# Mutational analysis of a minibinder against a viral nuclease

The target was a nuclease from Nucleocytoviricota sp.

Target sequence: MNFDWSSVDNKFPIFTMEGEHLVGKCVDVYDGDTVKIVMPIVLDGKLTNKLFRWNCRINRVDTPEIRTKNKKEKDYAKVVRNALREKVLNKLVFVKCLDFDKYGRLLTELYINDDYNYENIDCDNCNDKLLNIGNWLVNNKYAKEYFGGTKLKWFIDE

Starting minibinder: MTKEKIKKLIASGFFLLAKLFPDDPDELMRRFVKIVDQITDDEELKKKILKKYEKKVEKLKEKLQ

Folding the sequences together gives this model.
Amino acid sequence: MNFDWSSVDNKFPIFTMEGEHLVGKCVDVYDGDTVKIVMPIVLDGKLTNKLFRWNCRINRVDTPEIRTKNKKEKDYAKVVRNALREKVLNKLVFVKCLDFDKYGRLLTELYINDDYNYENIDCDNCNDKLLNIGNWLVNNKYAKEYFGGTKLKWFIDE
Amino acid sequence: MTKEKIKKLIASGFFLLAKLFPDDPDELMRRFVKIVDQITDDEELKKKILKKYEKKVEKLKEKLQ
């Protein structure tokens, strides 16, 4: 192994999973937008022969907090977490990998094959056999769309 | 996983990648090979699946020209 350290500087790329599309197994659901997924990484265009457990966040959604003093929010957070667990826990999911967030979680979009939803879809152009989990969370009022910045409160104290 | 479940999951993976890369069939195929490799170790099944979807990718290339 012979590295040319003299050519290495702060312009060297940061490691990222961004742009990878992988299959992973969801092994934990912490709350409605934070999961753990086991999957390989890609090096030099090839899948590794080694699996890693990744702390993942579902991109562009905000869900109620499990660790809150607000009882209504905490109770709903458990409902949302349980709903997500039934969809993805211990199942294979398609993972669109984005960048890491400031907390070191891998930002992701998750997709599952959910055939029973297509039986009840009222949509003339629905030939998509895949369910985007973030969209599913928002459509069921389990999540709010989130694009960064200050998070909206789930229950207003009036 | 049964062969039927494997084929359904692989088809779903192709559909997802086709939506994400509608104008880049070579990139679609490169990523699809990786998806197939994650789903099954059955080399005979992989060969049949990859041949089938390679034909679909070639048709997409012709439509983009």
């Amino acid at each position: 192994m012979n590295f040319d350290w003299s050519s290495v500087d702060n312009k060297f790329p940061i490691f990222t999973m961004e742009g990878e599309h992988l299959v992973g197994k969801c092994v934990d659901v912490y709350d409605g937008d934070t999961v753990k997924i086991v999957m390989p990484i890609v090096l030099d265009g090839k899948l590794t022969n080694k699996l890693f457990r990744w702390n993942c966040r579902i991109n562009r959604v905000d869900t109620p907090e499990i660790r809150t003093k607000n009882k209504k929010e905490k109770d709903y957070a458990k409902v949302v977490r349980n709903a997500l667990r039934e969809k993805v826990l211990n199942k294979l999911v398609f993972v669109k990998c984005l960048d890491f967030d400031k907390y070191g979680r891998l930002l992701t979009e998750l997709y599952i094959n959910d055939d029973y939803n297509y039986e009840n879809i009222d949509c003339d152009n629905c030939n998509d056999k895949l369910l985007n989990i973030g969209n599913w969370l928002v459509n069921n009022k389990y999540a709010k769309e989130y694009f960064g910045g200050t998070k909206l409160k789930w229950f207003i104290d009036e | 996983m049964t062969k039927e479940k494997i084929k359904k999951l692989i088809a779903s993976g192709f559909f997802l990648l086709a939506k994400l890369f509608p104008d880049d069939p070579d990139e679609l195929m490169r990523r699809f090979v990786k998806i197939v490799d994650q789903i099954t170790d059955d080399e005979e099944l992989k060969k049949k699946i990859l041949k089938k979807y390679e034909k679909k990718v070639e048709k997409l290339k012709e439509k983009l020209q």

All structures and outcomes described here came from computational prediction and assessment of the binding interface, not from measurement.

(1) The Leu16Gln/Phe21Met variant was predicted to bind far worse than the starting design, which remained the reference (the best design so far). Leu16, in binder helix 1, had rested against target Phe94, Tyr111 and Leu130, and Phe21, in the following loop, against target His21. The variant could not be placed reliably. A polar amide may have suited that hydrophobic patch poorly, although losing the aromatic ring could also have contributed.

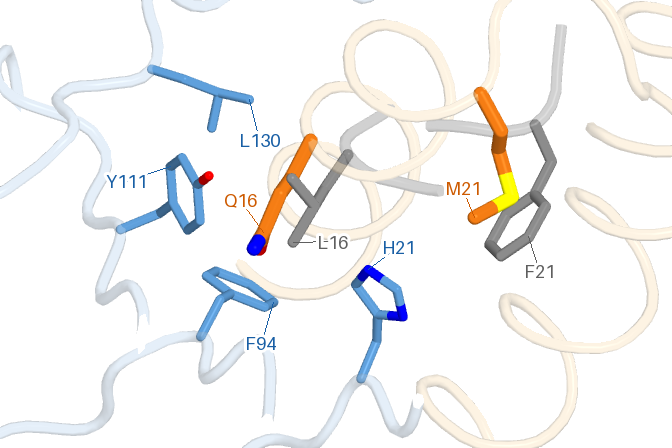
Leu16Gln and Phe21Met with target His21, Phe94, Tyr111 and Leu130 (close-ups show old side chains in gray, new ones in orange and target residues in blue). Only one of the repeated predictions is pictured each time, with dashes for its possible hydrogen bonds; the text goes by what most predictions agree on, which may be fewer bonds.

(2) With Gly13Val, Leu16Met and Gln38Leu, modelled binding dropped sharply, and no dependable binding mode emerged. Gln38, in binder helix 2, had contacted target Leu22, Val23, Pro40 and Leu47 and hydrogen-bonded to the Val23 backbone, which a leucine side chain cannot do. Valine also added bulk where Gly13 had grazed target Phe94, and methionine altered the shape of the neighbouring hydrophobic contact.

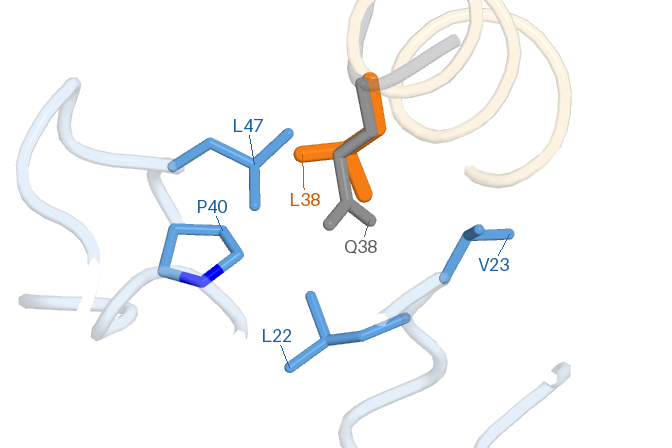
Gln38Leu with target Leu22, Val23, Pro40 and Leu47.

(3) Lys7Glu and Arg31Lys together increased predicted affinity, and the variant became the reference. Binder position 7 made no persistent contact before or after. In helix 2, Lys31 kept the arginine's hydrogen bond to the target Gly19 backbone but merely lay against target His21, to which the arginine had also bonded. Binder Leu20 lost its packing with His21. These contacts did not account for the gain.

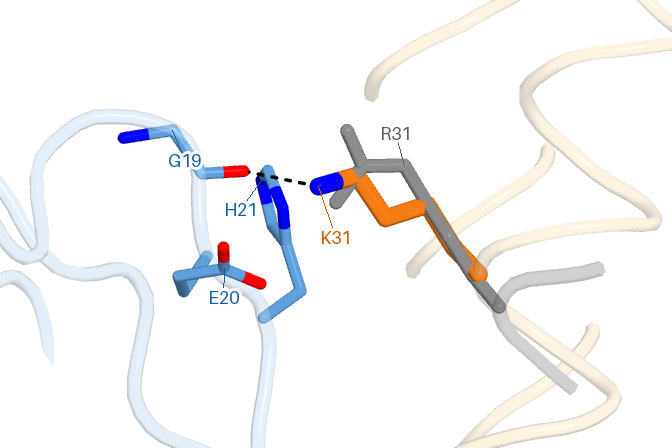
Arg31Lys with target Gly19, Glu20 and His21.

(4) Leu9Asn with Ile35Phe gave a likely much poorer binder than the reference, with no trustworthy placement. Binder Leu9 and Ile35 had both met target Phe94, one from each helix, and Ile35 had also contacted target Leu22 and Val23. A polar residue at the first position or a bulky ring at the second could have disrupted this cluster.

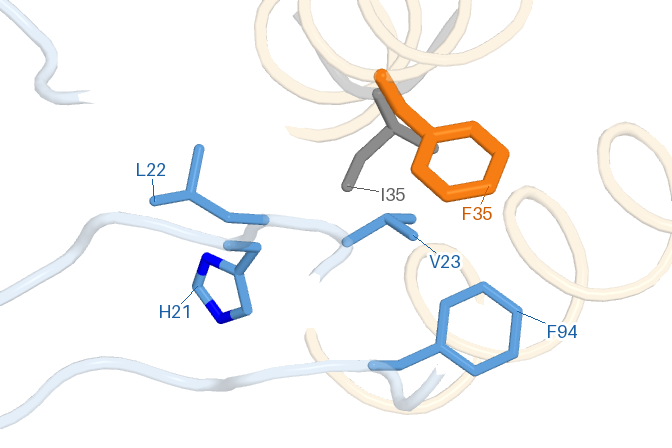
Ile35Phe with target His21, Leu22, Val23 and Phe94.

(5) Lys5Glu with Ser12Asp was predicted to stabilize binding, and both helix 1 mutations were carried forward. Whereas Lys5 had no lasting contact, Glu5 lay against target Tyr118, Glu119 and Ile121 and hydrogen-bonded to the backbone of Asn120 and Ile121. Asp12 kept the serine's contact with target Phe94 and bond to Asn113, and added a bond to Tyr118 and contact with Leu130. Engaging this target loop plausibly outweighed the like charge of nearby target Asp128 and a few contacts lost elsewhere.

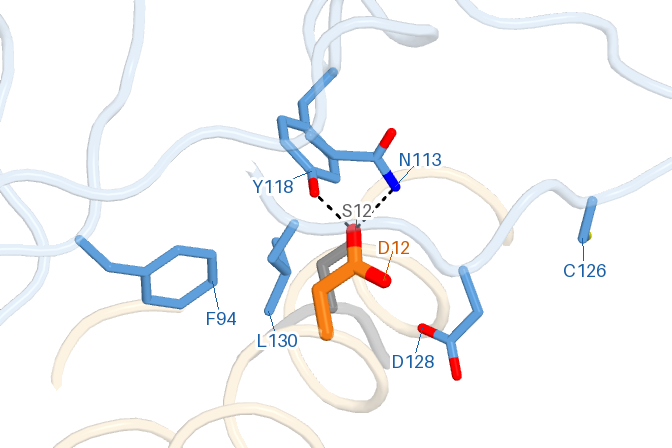
Ser12Asp with target Phe94, Asn113, Tyr118, Cys126, Asp128 and Leu130.

(6) Ala11Phe with Leu20Asp was a loss for computed binding. Phe11 reached target Ile121 and Cys126, which the alanine had not. Asp20 replaced the leucine's marginal contacts with a hydrogen bond to target His21 and a salt bridge to target Lys96. Binder Met1 lost target Leu92, but the mostly added contacts left the decline unexplained.

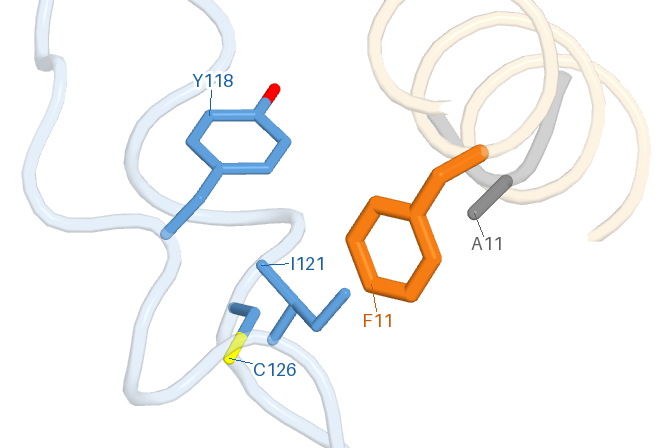
Ala11Phe with target Tyr118, Ile121 and Cys126.

(7) The Lys8Glu/Gly13Arg/Phe21Tyr variant bound far worse than the reference in the prediction, and its position on the target was uncertain. Binder Lys8 had lain along target Tyr116 and Tyr118, and Phe21 against target His21. Arginine may have been too large for the glycine's place beside target Phe94, but its effect was inseparable from the charge reversal and the added hydroxyl.

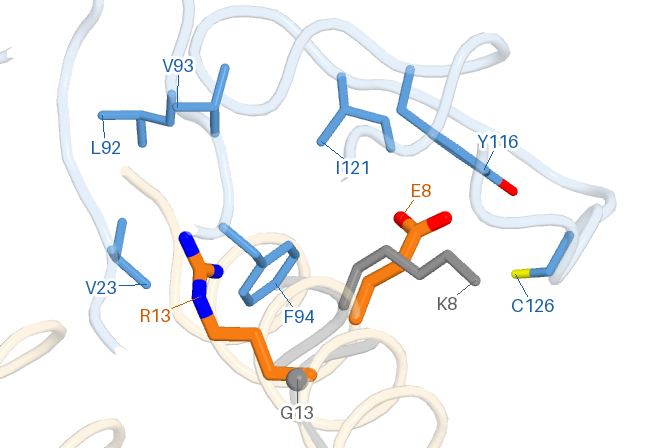
Lys8Glu and Gly13Arg, with the variant laid onto the earlier design's pose, near target Val23, Leu92, Phe94 and Tyr116.

(8) On introducing Asp12Lys and Lys31Tyr, modelled binding fell steeply. The binder shifted on the target. Lys12 still bonded to target Asn113 and reached the Asp114 backbone, but lost the Tyr118 hydrogen bond and the Leu130 contact. Tyr31 kept the bond to target Gly19 and leaned on His21. The long, positive lysine may have been unable to reproduce the aspartate's short bridge between Asn113 and Tyr118.

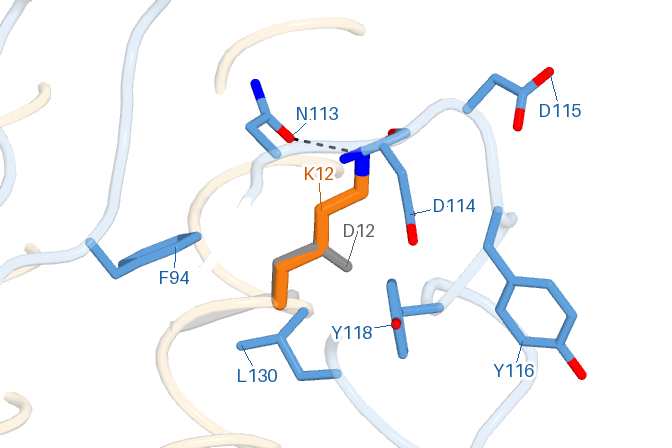
Asp12Lys, with the old binder laid onto the new pose, near target Phe94, Asn113, Asp114, Tyr118 and Leu130.

(9) Lys8Asn, Lys31Ser and Gln38Asp greatly decreased predicted affinity. All three binder side chains were shorter, and the binder moved. Asn8 lost target Tyr116, Ser31 lost the bond to target Gly19, and Asp38 kept the Val23 backbone bond but lost Leu22. Reduced reach, and a charge set among hydrophobic target residues, were plausible causes.

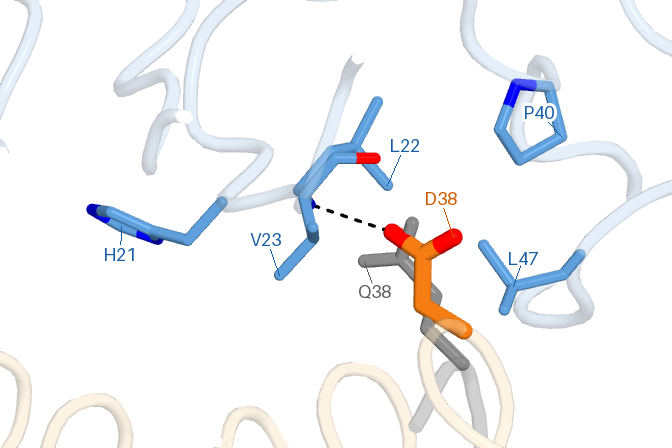
Gln38Asp with target His21, Leu22, Val23, Pro40 and Leu47.

(10) Leu9Pro with Asp37Glu was likely far weaker at binding than the reference. Binder Leu9 had contacted target Phe94 and Tyr118, whereas proline only brushed Phe94, and binder Met1 and Asp12 also lost packing. Position 37 remained at the fringe of target Leu47. Proline, which both removed hydrophobic bulk and tends to distort helices, was the more probable cause.

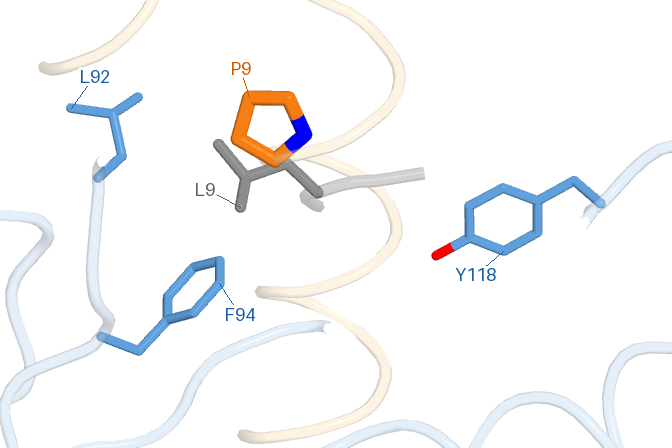
Leu9Pro with target Leu92, Phe94 and Tyr118.

(11) The computed verdict on Lys8Glu with Lys34Arg was strongly destabilizing. Glu8 still lay along target Tyr116 and Tyr118. Arg34 kept the salt bridge to target Glu20 and added contacts with Val42 and Gly45, while binder Lys19 paired with target Asp128. However, binder Asp12 lost both its hydrogen bond and its packing with Tyr118, perhaps because a second carboxylate one helical turn away disturbed it.

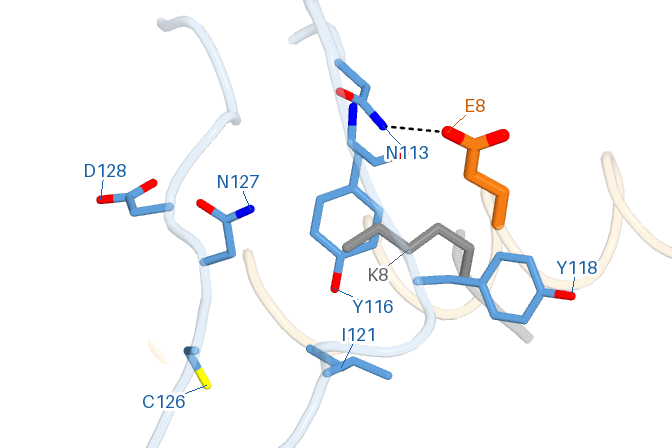
Lys8Glu with target Asn113, Tyr116, Tyr118 and Asp128.

(12) Phe15Tyr with Gln38Met was a setback for predicted binding. Binder Tyr15 gained contacts with target Cys123 and Cys126, including a hydrogen bond to the Cys123 backbone. Met38 preserved the glutamine's packing but not its bond to target Val23, and binder Asp12 again let go of target Tyr118. The lost hydrogen bonds apparently mattered more than the new one.

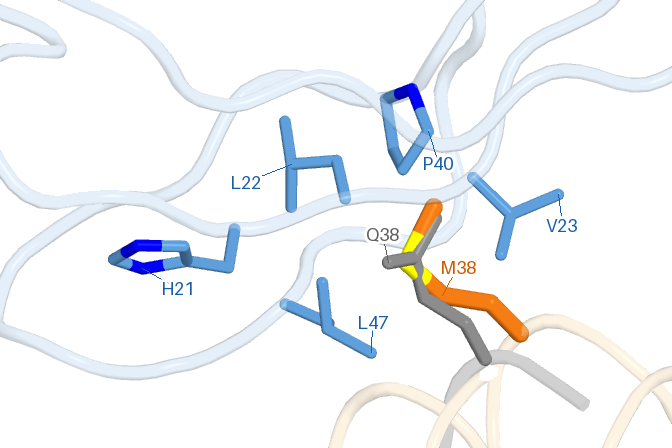
Gln38Met with target His21, Leu22, Val23, Pro40 and Leu47.

(13) According to the prediction, the Leu17Phe/Gln38Asn variant bound much worse than the reference. Binder Phe17 contacted target His21, as the leucine had. Asn38 retained the bond to the target Val23 backbone but no longer reached Leu22 or Pro40. This suggested that the glutamine's length mattered as well as its amide, although the larger ring at position 17 could not be excluded.

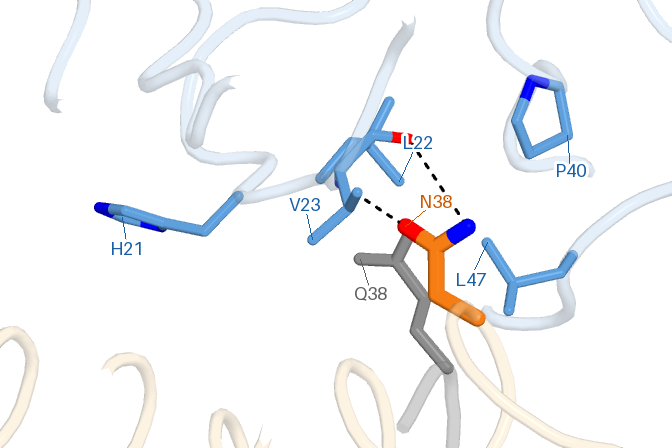
Gln38Asn with target His21, Leu22, Val23, Pro40 and Leu47.

(14) With Leu9Tyr and Asp12Glu, modelled binding declined markedly. Binder Tyr9 kept target Phe94 but exchanged Tyr118 for Leu92. Glu12 still bonded to target Asn113 but lost Tyr118 and Leu130. Both positions thus released Tyr118, implying that negative charge at position 12 was insufficient without the right fit.

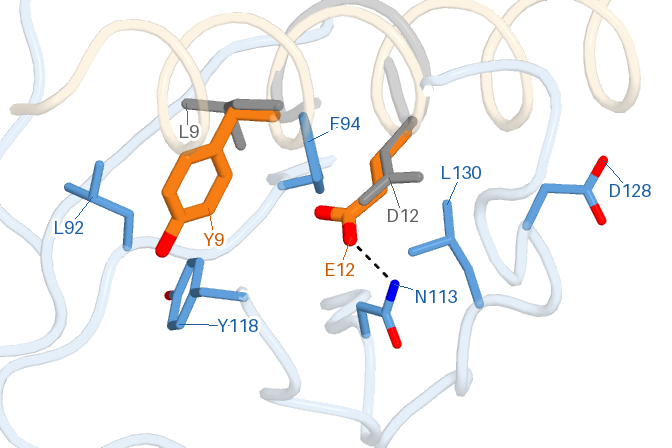
Asp12Glu and Leu9Tyr with target Leu92, Phe94, Asn113, Tyr118 and Leu130.

(15) Met1Thr and Leu16Gly substantially lowered predicted affinity. Binder Thr1 lost the methionine's contacts with target Leu92 and Tyr118. Gly16 gave up target Phe94 and Tyr111 and scarcely reached Leu130. The loss of hydrophobic surface at both positions, and glycine's tendency to loosen helices, probably contributed.

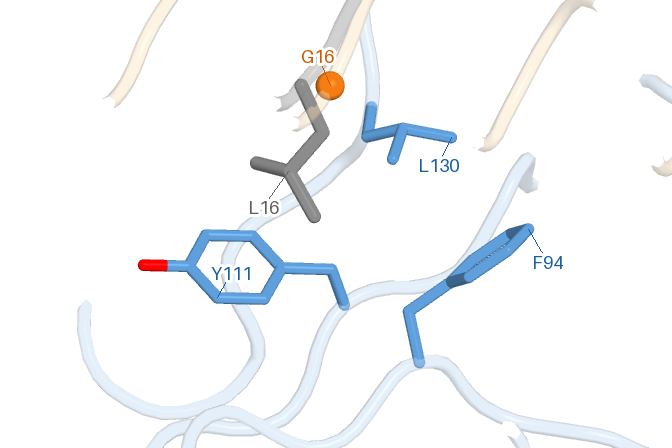
Leu16Gly with target Phe94, Tyr111 and Leu130.

(16) Lys8Ala, Leu20Asp and Ile35Met gave a likely better binder, which became the reference. Ala8 gave up the lysine's packing with target Tyr116 and only skimmed Tyr118. Asp20 bonded to target His21 and Lys96, as in variant 6, whose decline may therefore have come from Ala11Phe. Met35 contacted target His21 and Phe94 in place of Leu22 and Val23, and binder Lys34 gained a bond to the target Gly45 backbone. No single mutation could be credited.

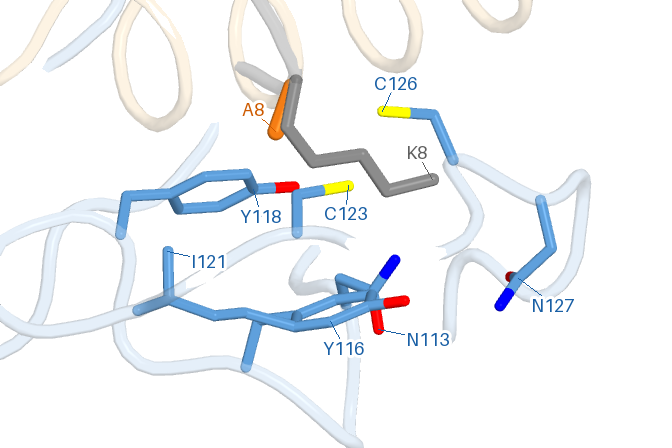
Lys8Ala with target Tyr116, Tyr118 and Cys123.

(17) Ala8Lys with Asp12Ser, restoring two starting residues, was predicted to destabilize binding. Binder Lys8 only grazed target Asn113. Ser12 kept the Asn113 hydrogen bond but lost target Tyr118, as did binder Met1 and Glu5. New contacts elsewhere, including a salt bridge from binder Lys31 to target Glu20, seemingly failed to offset the looser hold on that loop.

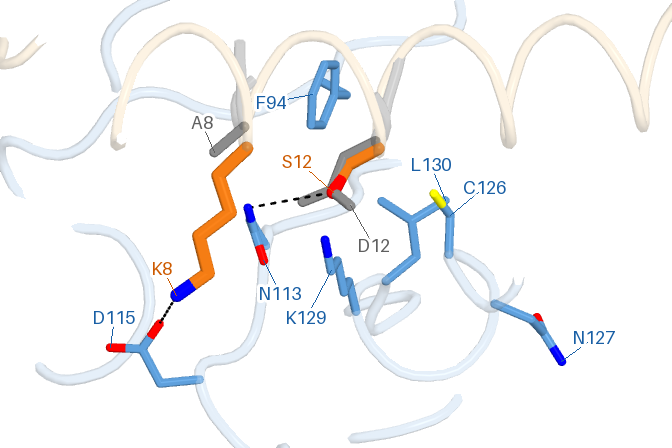
Asp12Ser and Ala8Lys with target Phe94, Asn113 and Leu130.

Variant 16 was the best overall, with a confidently modelled interface and far better predicted binding than the start. It carried Lys5Glu, Lys7Glu, Lys8Ala, Ser12Asp, Leu20Asp, Arg31Lys and Ile35Met.

Final minibinder: MTKEEIEALIADGFFLLAKDFPDDPDELMRKFVKMVDQITDDEELKKKILKKYEKKVEKLKEKLQ

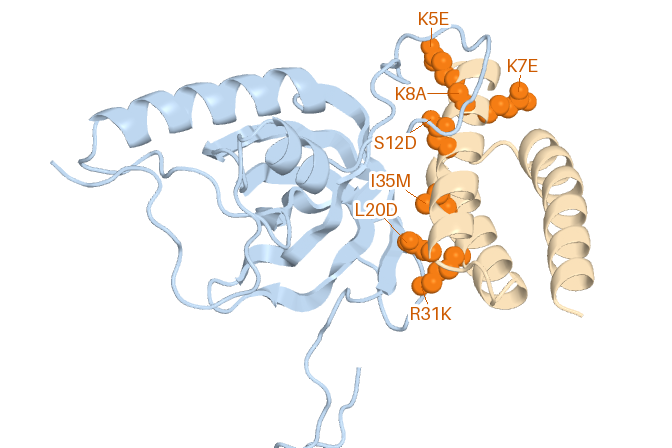
The final complex, with the target in pale blue, the binder in pale orange and side chains differing from the start as orange spheres.

Because mutations were always combined, preferences at individual positions remained inferences. The predictions favored a hydrophobic centre on target Phe94, formed by binder Leu9, Leu16 and Met35, with glycine retained at position 13. They also favored a hold on target Tyr118 through binder Met1, Glu5, Leu9 and especially Asp12, whose short carboxylate bridged target Asn113 and Tyr118.

Elsewhere, the favored design placed Leu17 and Phe21 against target His21, an acid at position 20 for target His21 and Lys96, and lysines at 31 and 34 for the target Gly19 backbone and Glu20, respectively. At position 38, glutamine supplied both a bond to the target Val23 backbone and the length to reach Pro40.

The predictions disfavored variants that replaced Leu9, Leu16 or Gln38, enlarged Gly13, put glutamate at position 8 or broke the bond between binder Asp12 and target Tyr118. Added peripheral contacts did not compensate when those central interactions were lost.